# Substitutions in a minibinder against Protein yippee-like 3

The binder covered a surface of Protein yippee-like 3 formed by two loops, the neighbouring strands and a short stretch of helix. This surface offered exposed backbone, aliphatic and aromatic side chains, and several polar and charged groups.

Target sequence: MVRISKPKTFQAYLDDCHRRYSCAHCRAHLANHDDLISKSFQGSQGRAYLFNSVVNVGCGPAEERVLLTGLHAVADIHCENCKTTLGWKYEQAFESSQKYKEGKYIIELNHMIKDNGWD

The starting design was a helical minibinder of 73 residues: GNLLRKIGKKKMRKKLLKILKEFDKKNAYKYMGIVLNDPKLYDRMFEVFQDAAGVSDEQLFLISLKEIKKAQQ

Computed backbone of the complex, before any changes:
Amino acid sequence: MVRISKPKTFQAYLDDCHRRYSCAHCRAHLANHDDLISKSFQGSQGRAYLFNSVVNVGCGPAEERVLLTGLHAVADIHCENCKTTLGWKYEQAFESSQKYKEGKYIIELNHMIKDNGWD
Amino acid sequence: GNLLRKIGKKKMRKKLLKILKEFDKKNAYKYMGIVLNDPKLYDRMFEVFQDAAGVSDEQLFLISLKEIKKAQQ
């Protein structure tokens, strides 16, 4: 039986991106540096980055969680190519001071590499 | 998810000092000393840092400072 389709390495490519973040496991492109909102977030095991948008990322179900900054709905996110857990998406923030995070993505620094346009 | 992972007290101390230095370098060691010399504050700070994932570094600093100032009544 012949193969019906060729595997893709990942669905979206950021080849025109000046500075790019990629999955540390599989090198799938994850984010443009121009979409970085903040480097100053706490991850589960270290530092995490907040991005306005990402590519090649799948979301799990949103679950409500009480953070130190109030009630949020968050969904774990994973690399769509290799299924490694990356961080989470803020689906909803119920405190007005935290609403700037809604729709934004946290990726933990240990799950990313800088692989284009750096230096 | 990853937001539920607990940290040890050694990691808490390192994180706290790093945050204090980042946002108030002049007073960081003073605040750290206050925490280390007050067992109730130390335990409360440990509780705070158990749930720090998903919080900005600035918010974690403000929460930490609030606890330190409360303990100094």

Nothing here was measured: all structures were computed, and the effect of each substitution was judged from the modelled interface. Each trial was made from the current lead, the best design up to that point, and compared with it. Substitutions always refer to the binder.

Trial 1. S56F/L60K changed the binder's loop residue Ser56, which lay against the target's Phe41, and Leu60 in helix 4, which rested on the target's Gln42. Predicted affinity decreased, and the starting design remained the current lead. The variant could not be placed reliably on the target. Added bulk at 56 or a charge at 60 may have disturbed the fit.

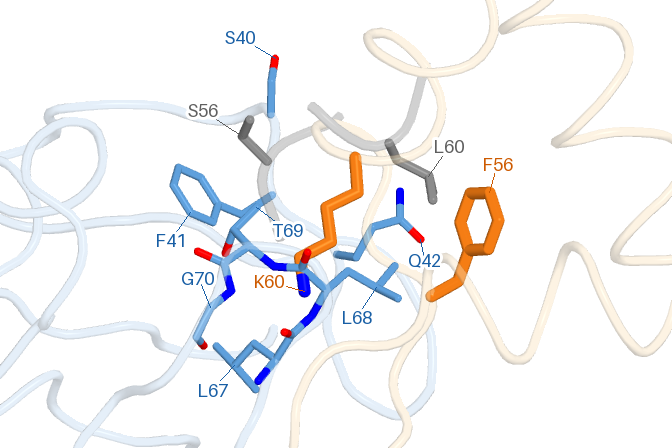
S56F/L60K overlaid on the earlier pose near target Phe41, Gln42 and Leu68, with old side chains gray, new ones orange and target residues blue. Here and below, any dashes link polar atoms that lie close in one sampled model; the text counts only contacts that most of the models share.

Trial 2. In L3F/Q59E, the binder's Leu3, in the N-terminal loop, had touched target Trp88, and its Gln59, in helix 4, had touched target Thr69. The variant was a better predicted binder and became the current lead. Phe3 spread across target Leu67, Val74 and Trp88. Glu59 kept the Thr69 contact and added hydrogen bonds to target Gln98 and Tyr100 and a salt bridge to Lys101. Either broader hydrophobic contact or charge pairing could have contributed.

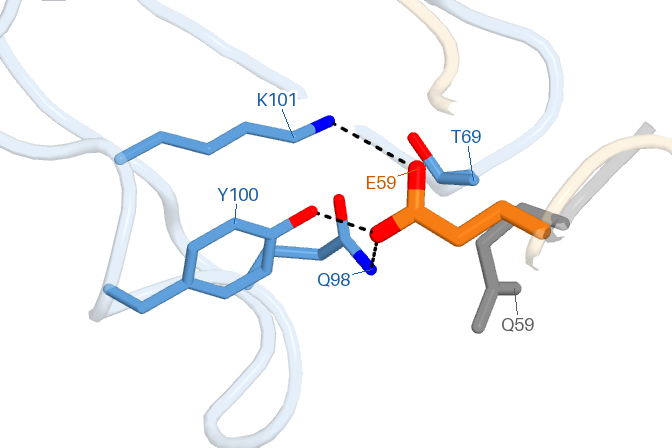
Q59E with target Thr69, Gln98, Tyr100 and Lys101.

Trial 3. G1Y/A53H enlarged two loop residues of the binder. The Gly1 backbone had hydrogen-bonded to target Arg65 and Asp76, while Ala53 had grazed target Gln42, Gly43, Ser44, Leu67 and Trp88. The pair was predicted to impair binding and was dropped. Tyr1 held no lasting contact and His53 made only faint ones, so the lost hydrogen bonds may have gone uncompensated.

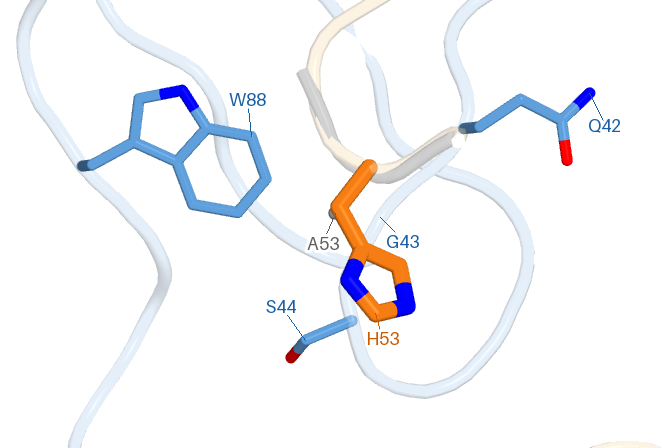
A53H with target Gln42, Gly43, Ser44 and Trp88.

Trial 4. A52F/G54M altered the binder's loop between helices 3 and 4. Ala52 had leaned on target Gln42, and the Gly54 backbone had hydrogen-bonded to the backbone of that residue and to target Tyr90 and Lys101. Predicted affinity decreased sharply, and no dependable binding arrangement emerged. Glycine allows close backbone approach, which methionine may have prevented, although the bulky Phe52 could also have interfered.

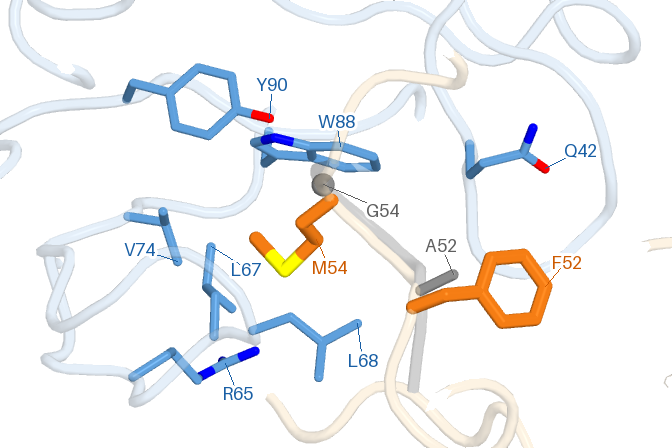
A52F/G54M among target residues including Gln42, Leu67, Trp88 and Tyr90.

Trial 5. L60N replaced the helix 4 leucine that lay against target Gln42. This alone gave a far poorer predicted binder, whose position on the target was uncertain. Asparagine is polar and less favorable in helices, so it probably removed useful nonpolar packing, weakened the helix, or both.

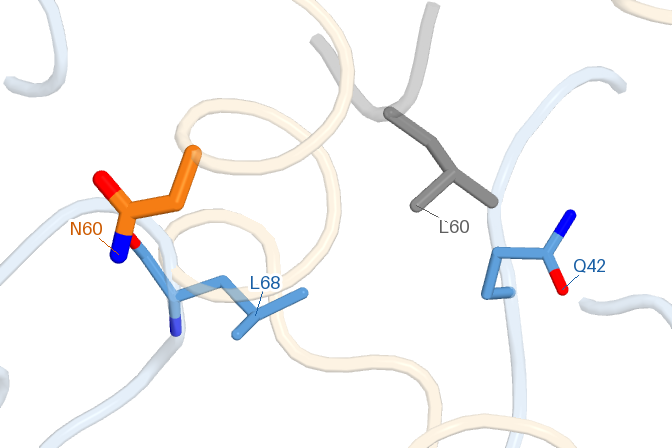
L60N overlaid on the earlier pose, with target Gln42 and Leu68.

Trial 6. F3V/I63M exchanged the binder's Phe3, which covered target Leu67, Val74 and Trp88, and its Ile63, which met target Leu68 from helix 4. Binding was predicted to be impaired. Val3 only brushed target Ser44, and Met63 scarcely reached Leu68. Two hydrophobic contacts had thinned together, and this trial could not separate their effects.

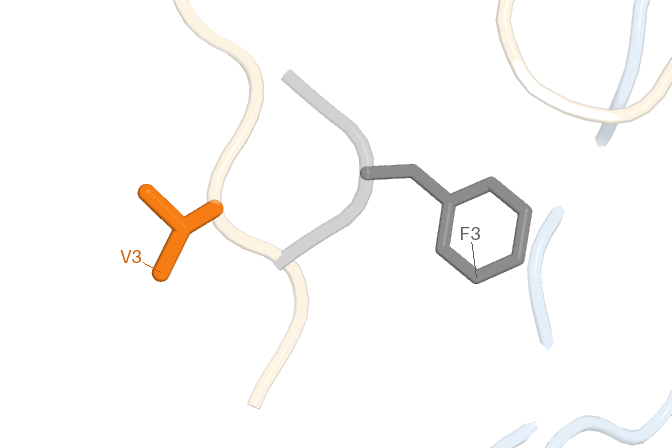
F3V, with the old binder overlaid on the new pose and no target residue near enough to draw.

Trial 7. F3Q/R5I removed the same phenylalanine along with the binder's Arg5, a loop residue lying on target Ser44. Predicted affinity was essentially unchanged, and the current lead was kept. Neither Gln3 nor Ile5 settled against the target, which suggested that the original side chains contributed little in this design.

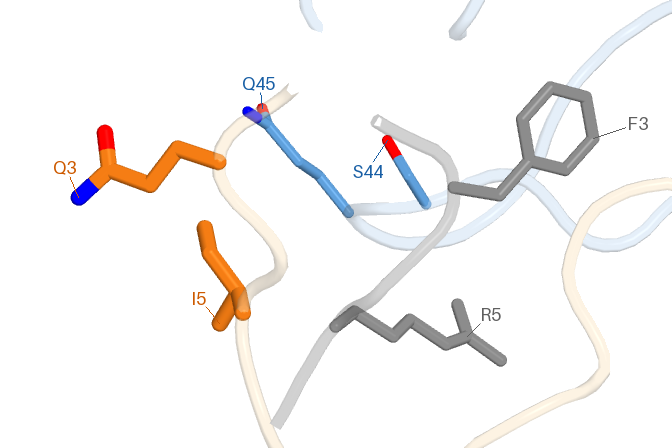
F3Q/R5I near target Ser44 and Gln45, with the old binder overlaid on the new pose.

Trial 8. V48I added one carbon to a helix 3 valine at the fringe of target Leu68. The variant was neither a better nor a poorer predicted binder and was not retained. Ile48 made equally slight contact, apparently remaining too distant to add useful packing.

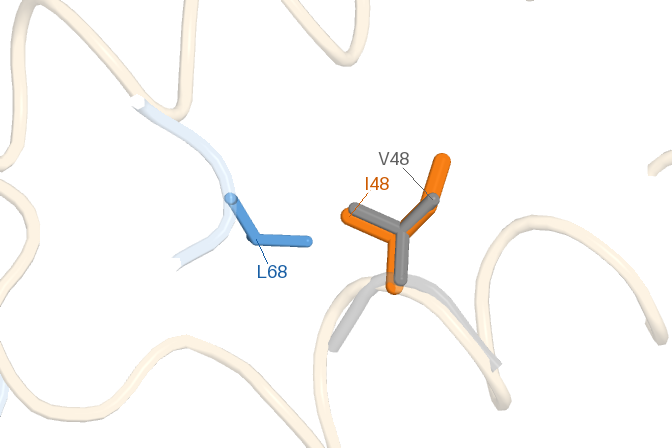
V48I beside target Leu68.

Trial 9. F3I put a branched aliphatic side chain in place of the ring that lay on target Leu67, Val74 and Trp88. Predicted affinity held about level, although Ile3 had no persistent contact with the target. The ring therefore seemed dispensable, pointing indirectly to Q59E as the more useful change in trial 2.

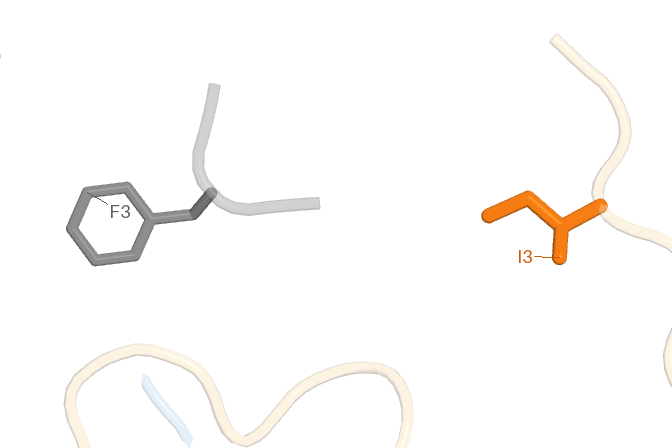
F3I, with the old binder overlaid on the new pose and no target residue within drawing range.

Trial 10. D57H/E59K replaced two acidic residues in the binder's helix 4. Asp57 had rested on target Ser40, sharing a backbone hydrogen bond with it, and had also bonded to target Gln42. Glu59 had engaged target Thr69, Gln98, Tyr100 and Lys101. A large decrease in predicted affinity followed. The binder sat differently, and neither new residue kept hold of the target. Repulsion between binder Lys59 and target Lys101 was a plausible cause, as was the loss of the Asp57 bonds.

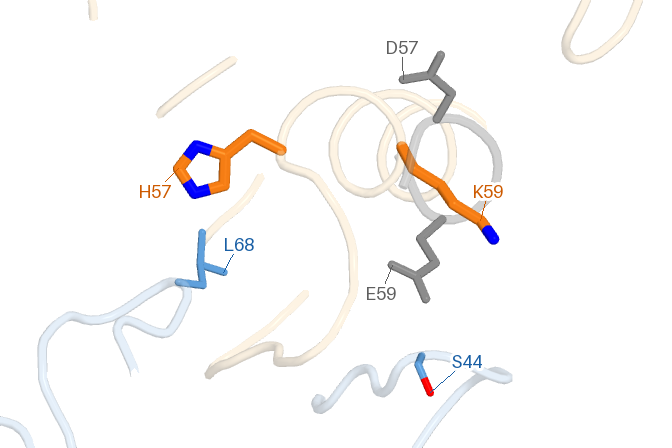
D57H/E59K near target Ser44 and Leu68, with the old binder overlaid on the new pose.

Trial 11. D51V/A53H changed the binder's Asp51, which abutted target Leu68 from helix 3, and its Ala53, which skimmed the target's Gln42 loop, Leu67 and Trp88. The result was a poorer predicted binder. Val51 still met Leu68 and His53 touched the target only lightly, but binder Ala52 lost its packing against Gln42, as did binder Val55 against Leu68. One or both substitutions may have displaced the binder's loop.

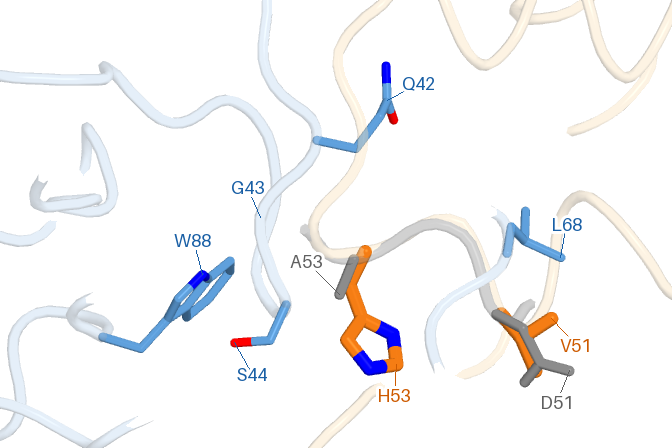
D51V/A53H with target Gln42, Gly43, Ser44, Leu68 and Trp88.

Trial 12. V55Y enlarged a loop valine that nestled against target Leu68 and Thr69 and paired its backbone with that of target Gln42. Predicted affinity decreased. Tyr55 kept the backbone pairing, lay against target Leu67 and Leu68, and hydrogen-bonded to the Leu68 backbone. Other contacts also appeared, but binder Asp51 left Leu68, and the hydrogen bonds from binder Gly54 to target Lys101 and from binder Glu59 to target Gln98 disappeared. Accommodating the ring seemingly cost more than it returned.

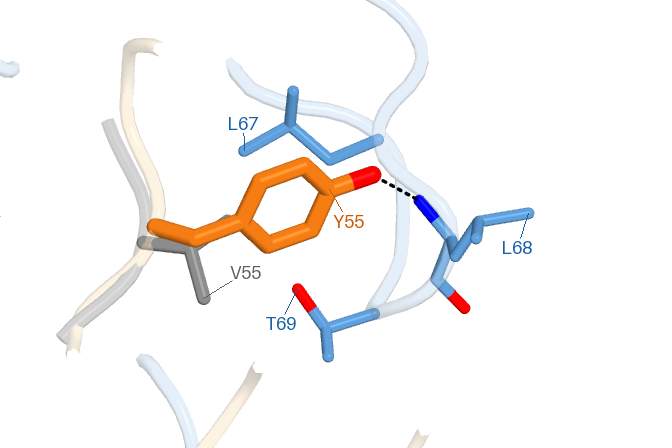
V55Y with target Leu67, Leu68 and Thr69.

Trial 13. F3Y added a hydroxyl to the binder ring that contacted target Leu67, Val74 and Trp88. No appreciable change in binding was predicted, so Phe3 stayed. Like glutamine and isoleucine, tyrosine found no stable contact, a further sign that this patch was optional.

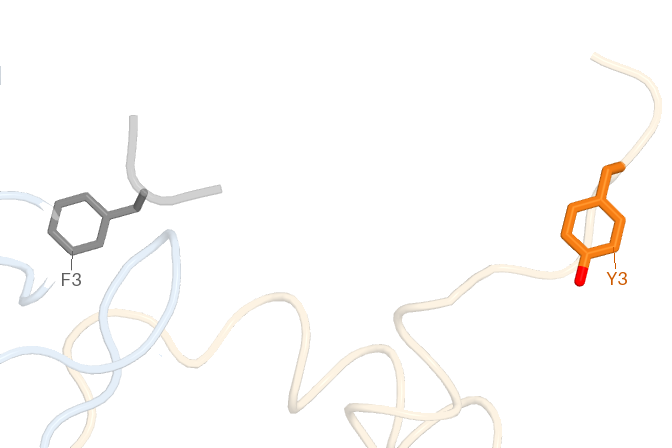
F3Y, with the old binder overlaid on the new pose and no target residue close enough to show.

Trial 14. Y42E/D51N altered helix 3 of the binder, where Tyr42 had no regular contact with the target and Asp51 lay against target Leu68. The pair was predicted to improve binding, and both substitutions entered the current lead. Binder Glu42 likewise stayed clear of the target, while Asn51 only grazed Leu68. These contacts did not explain the gain, though removing a charge beside a leucine may have helped.

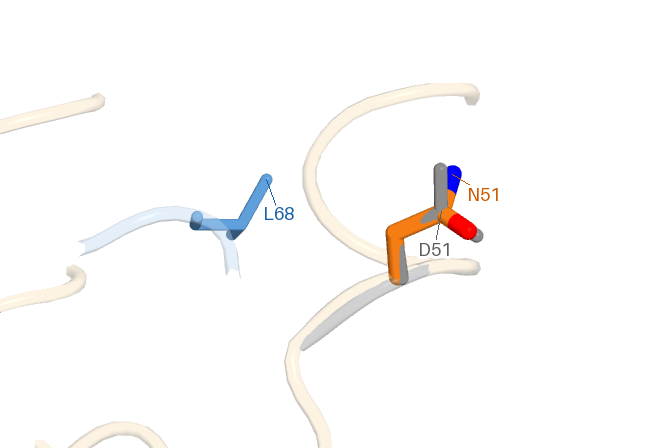
D51N beside target Leu68.

Trial 15. A53E/G54L replaced the binder's lightly touching Ala53 and its Gly54, whose backbone bonded to target Gln42, Tyr90 and Lys101. The variant was a much poorer predicted binder and could not be docked with any certainty. As in trial 4, a large side chain at 54 may have obstructed the backbone's approach, but again a second substitution could have shared the blame.

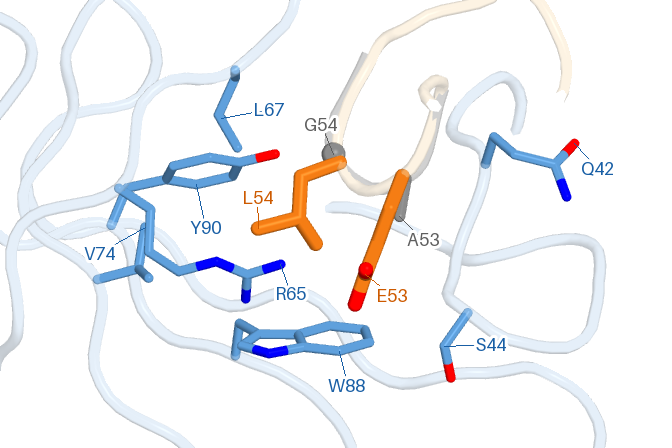
A53E/G54L among target residues including Gln42, Ser44, Trp88 and Tyr90.

Trial 16. M45I/A53G changed the binder's Met45, a helix 3 residue without sustained target contact, and its Ala53, which lay just within reach of the target's Gln42 loop, Leu67 and Trp88. Predicted affinity decreased greatly. Ile45 remained off the interface, Gly53 lost a faint contact with target Ser44, and binder Lys15 came near the similarly charged target Arg47. A more flexible loop or altered packing within the binder might have been responsible.

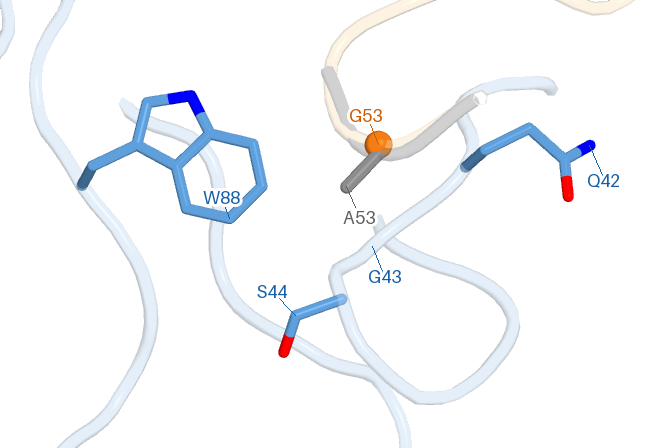
A53G with target Gln42, Gly43, Ser44 and Trp88.

Trial 17. K15L replaced a helix 1 lysine that hydrogen-bonded to target Gln42. Predicted affinity increased, making this variant the current lead. Leu15 hardly touched Gln42, but binder Arg5 now hydrogen-bonded to it and lay against both it and target Ser44. Removing the lysine may have made room for the arginine and reduced the positive charge near target Arg47.

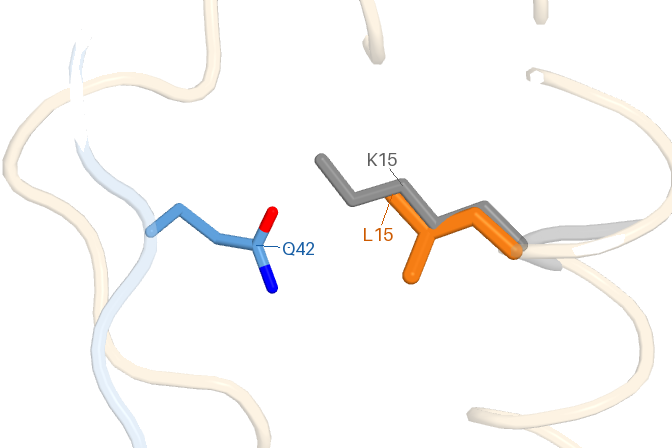
K15L beside target Gln42.

Trial 18. R5T/A53Y removed that arginine from target Gln42 and Ser44 and enlarged binder Ala53, which by now also rested on Ser44. The substitutions were predicted to impair binding severely. Thr5 made no lasting contact, whereas Tyr53 pressed against target Gly43, Ser44 and Trp88. Loss of the arginine's contacts, crowding by the tyrosine, or both could have outweighed the new packing.

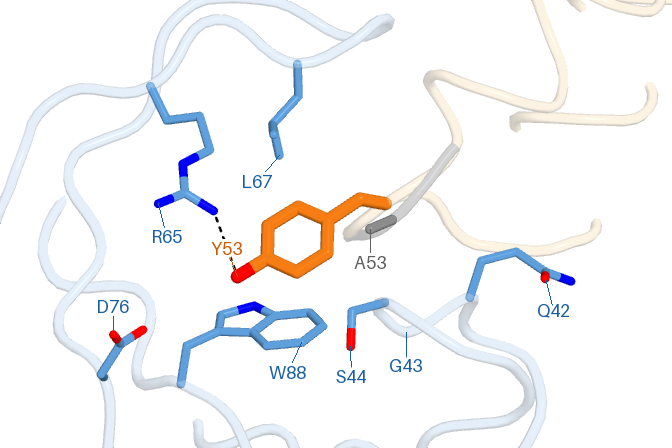
A53Y among target residues including Gly43, Ser44 and Trp88.

The best design overall came from trial 17. It carried L3F/K15L/Y42E/D51N/Q59E and was a far better predicted binder than the start, with a confidently modelled interface.

Final sequence: GNFLRKIGKKKMRKLLLKILKEFDKKNAYKYMGIVLNDPKLEDRMFEVFQNAAGVSDEELFLISLKEIKKAQQ

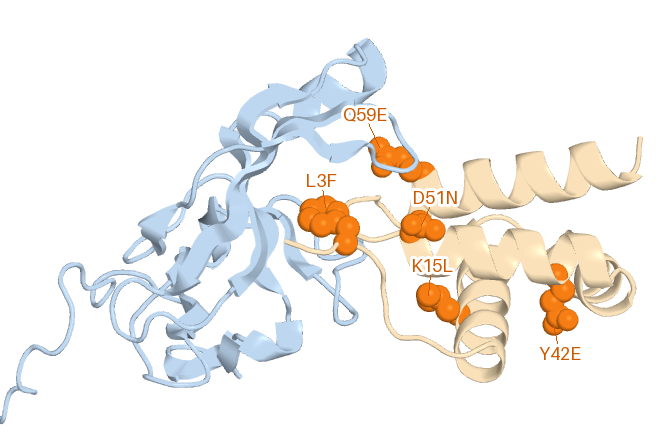
The final complex, with the target pale blue, the binder pale orange and side chains that differ from the start shown as orange spheres.

On this target, the predictions favored a binder whose loop at positions 52 to 56 lay close along the surface, with the backbones of Gly54 and Val55 bonded to target Gln42 and that of the adjoining Asp57 to target Ser40. Compact residues suited this loop: alanine at 52 and 53, glycine at 54 and valine at 55. Every variant that enlarged a loop residue fared worse, as did the one carrying Gly53, although only V55Y was tested alone.

In helix 4, the favored pattern was Asp57 near target Arg47, Glu59 facing target Gln98, Tyr100 and Lys101, and nonpolar Leu60 and Ile63 against target Gln42 and Leu68, respectively. Of these, only Leu60 was probed by a single substitution. Elsewhere in the binder, leucine was preferred to lysine at 15, with Arg5 reaching target Gln42 instead. Glu42 and Asn51 were favored as a pair, and position 3 tolerated several kinds of side chain. The predictions argued against bulk in the central loop, a polar residue at 60, and replacing the acidic pair at 57 and 59 with basic residues.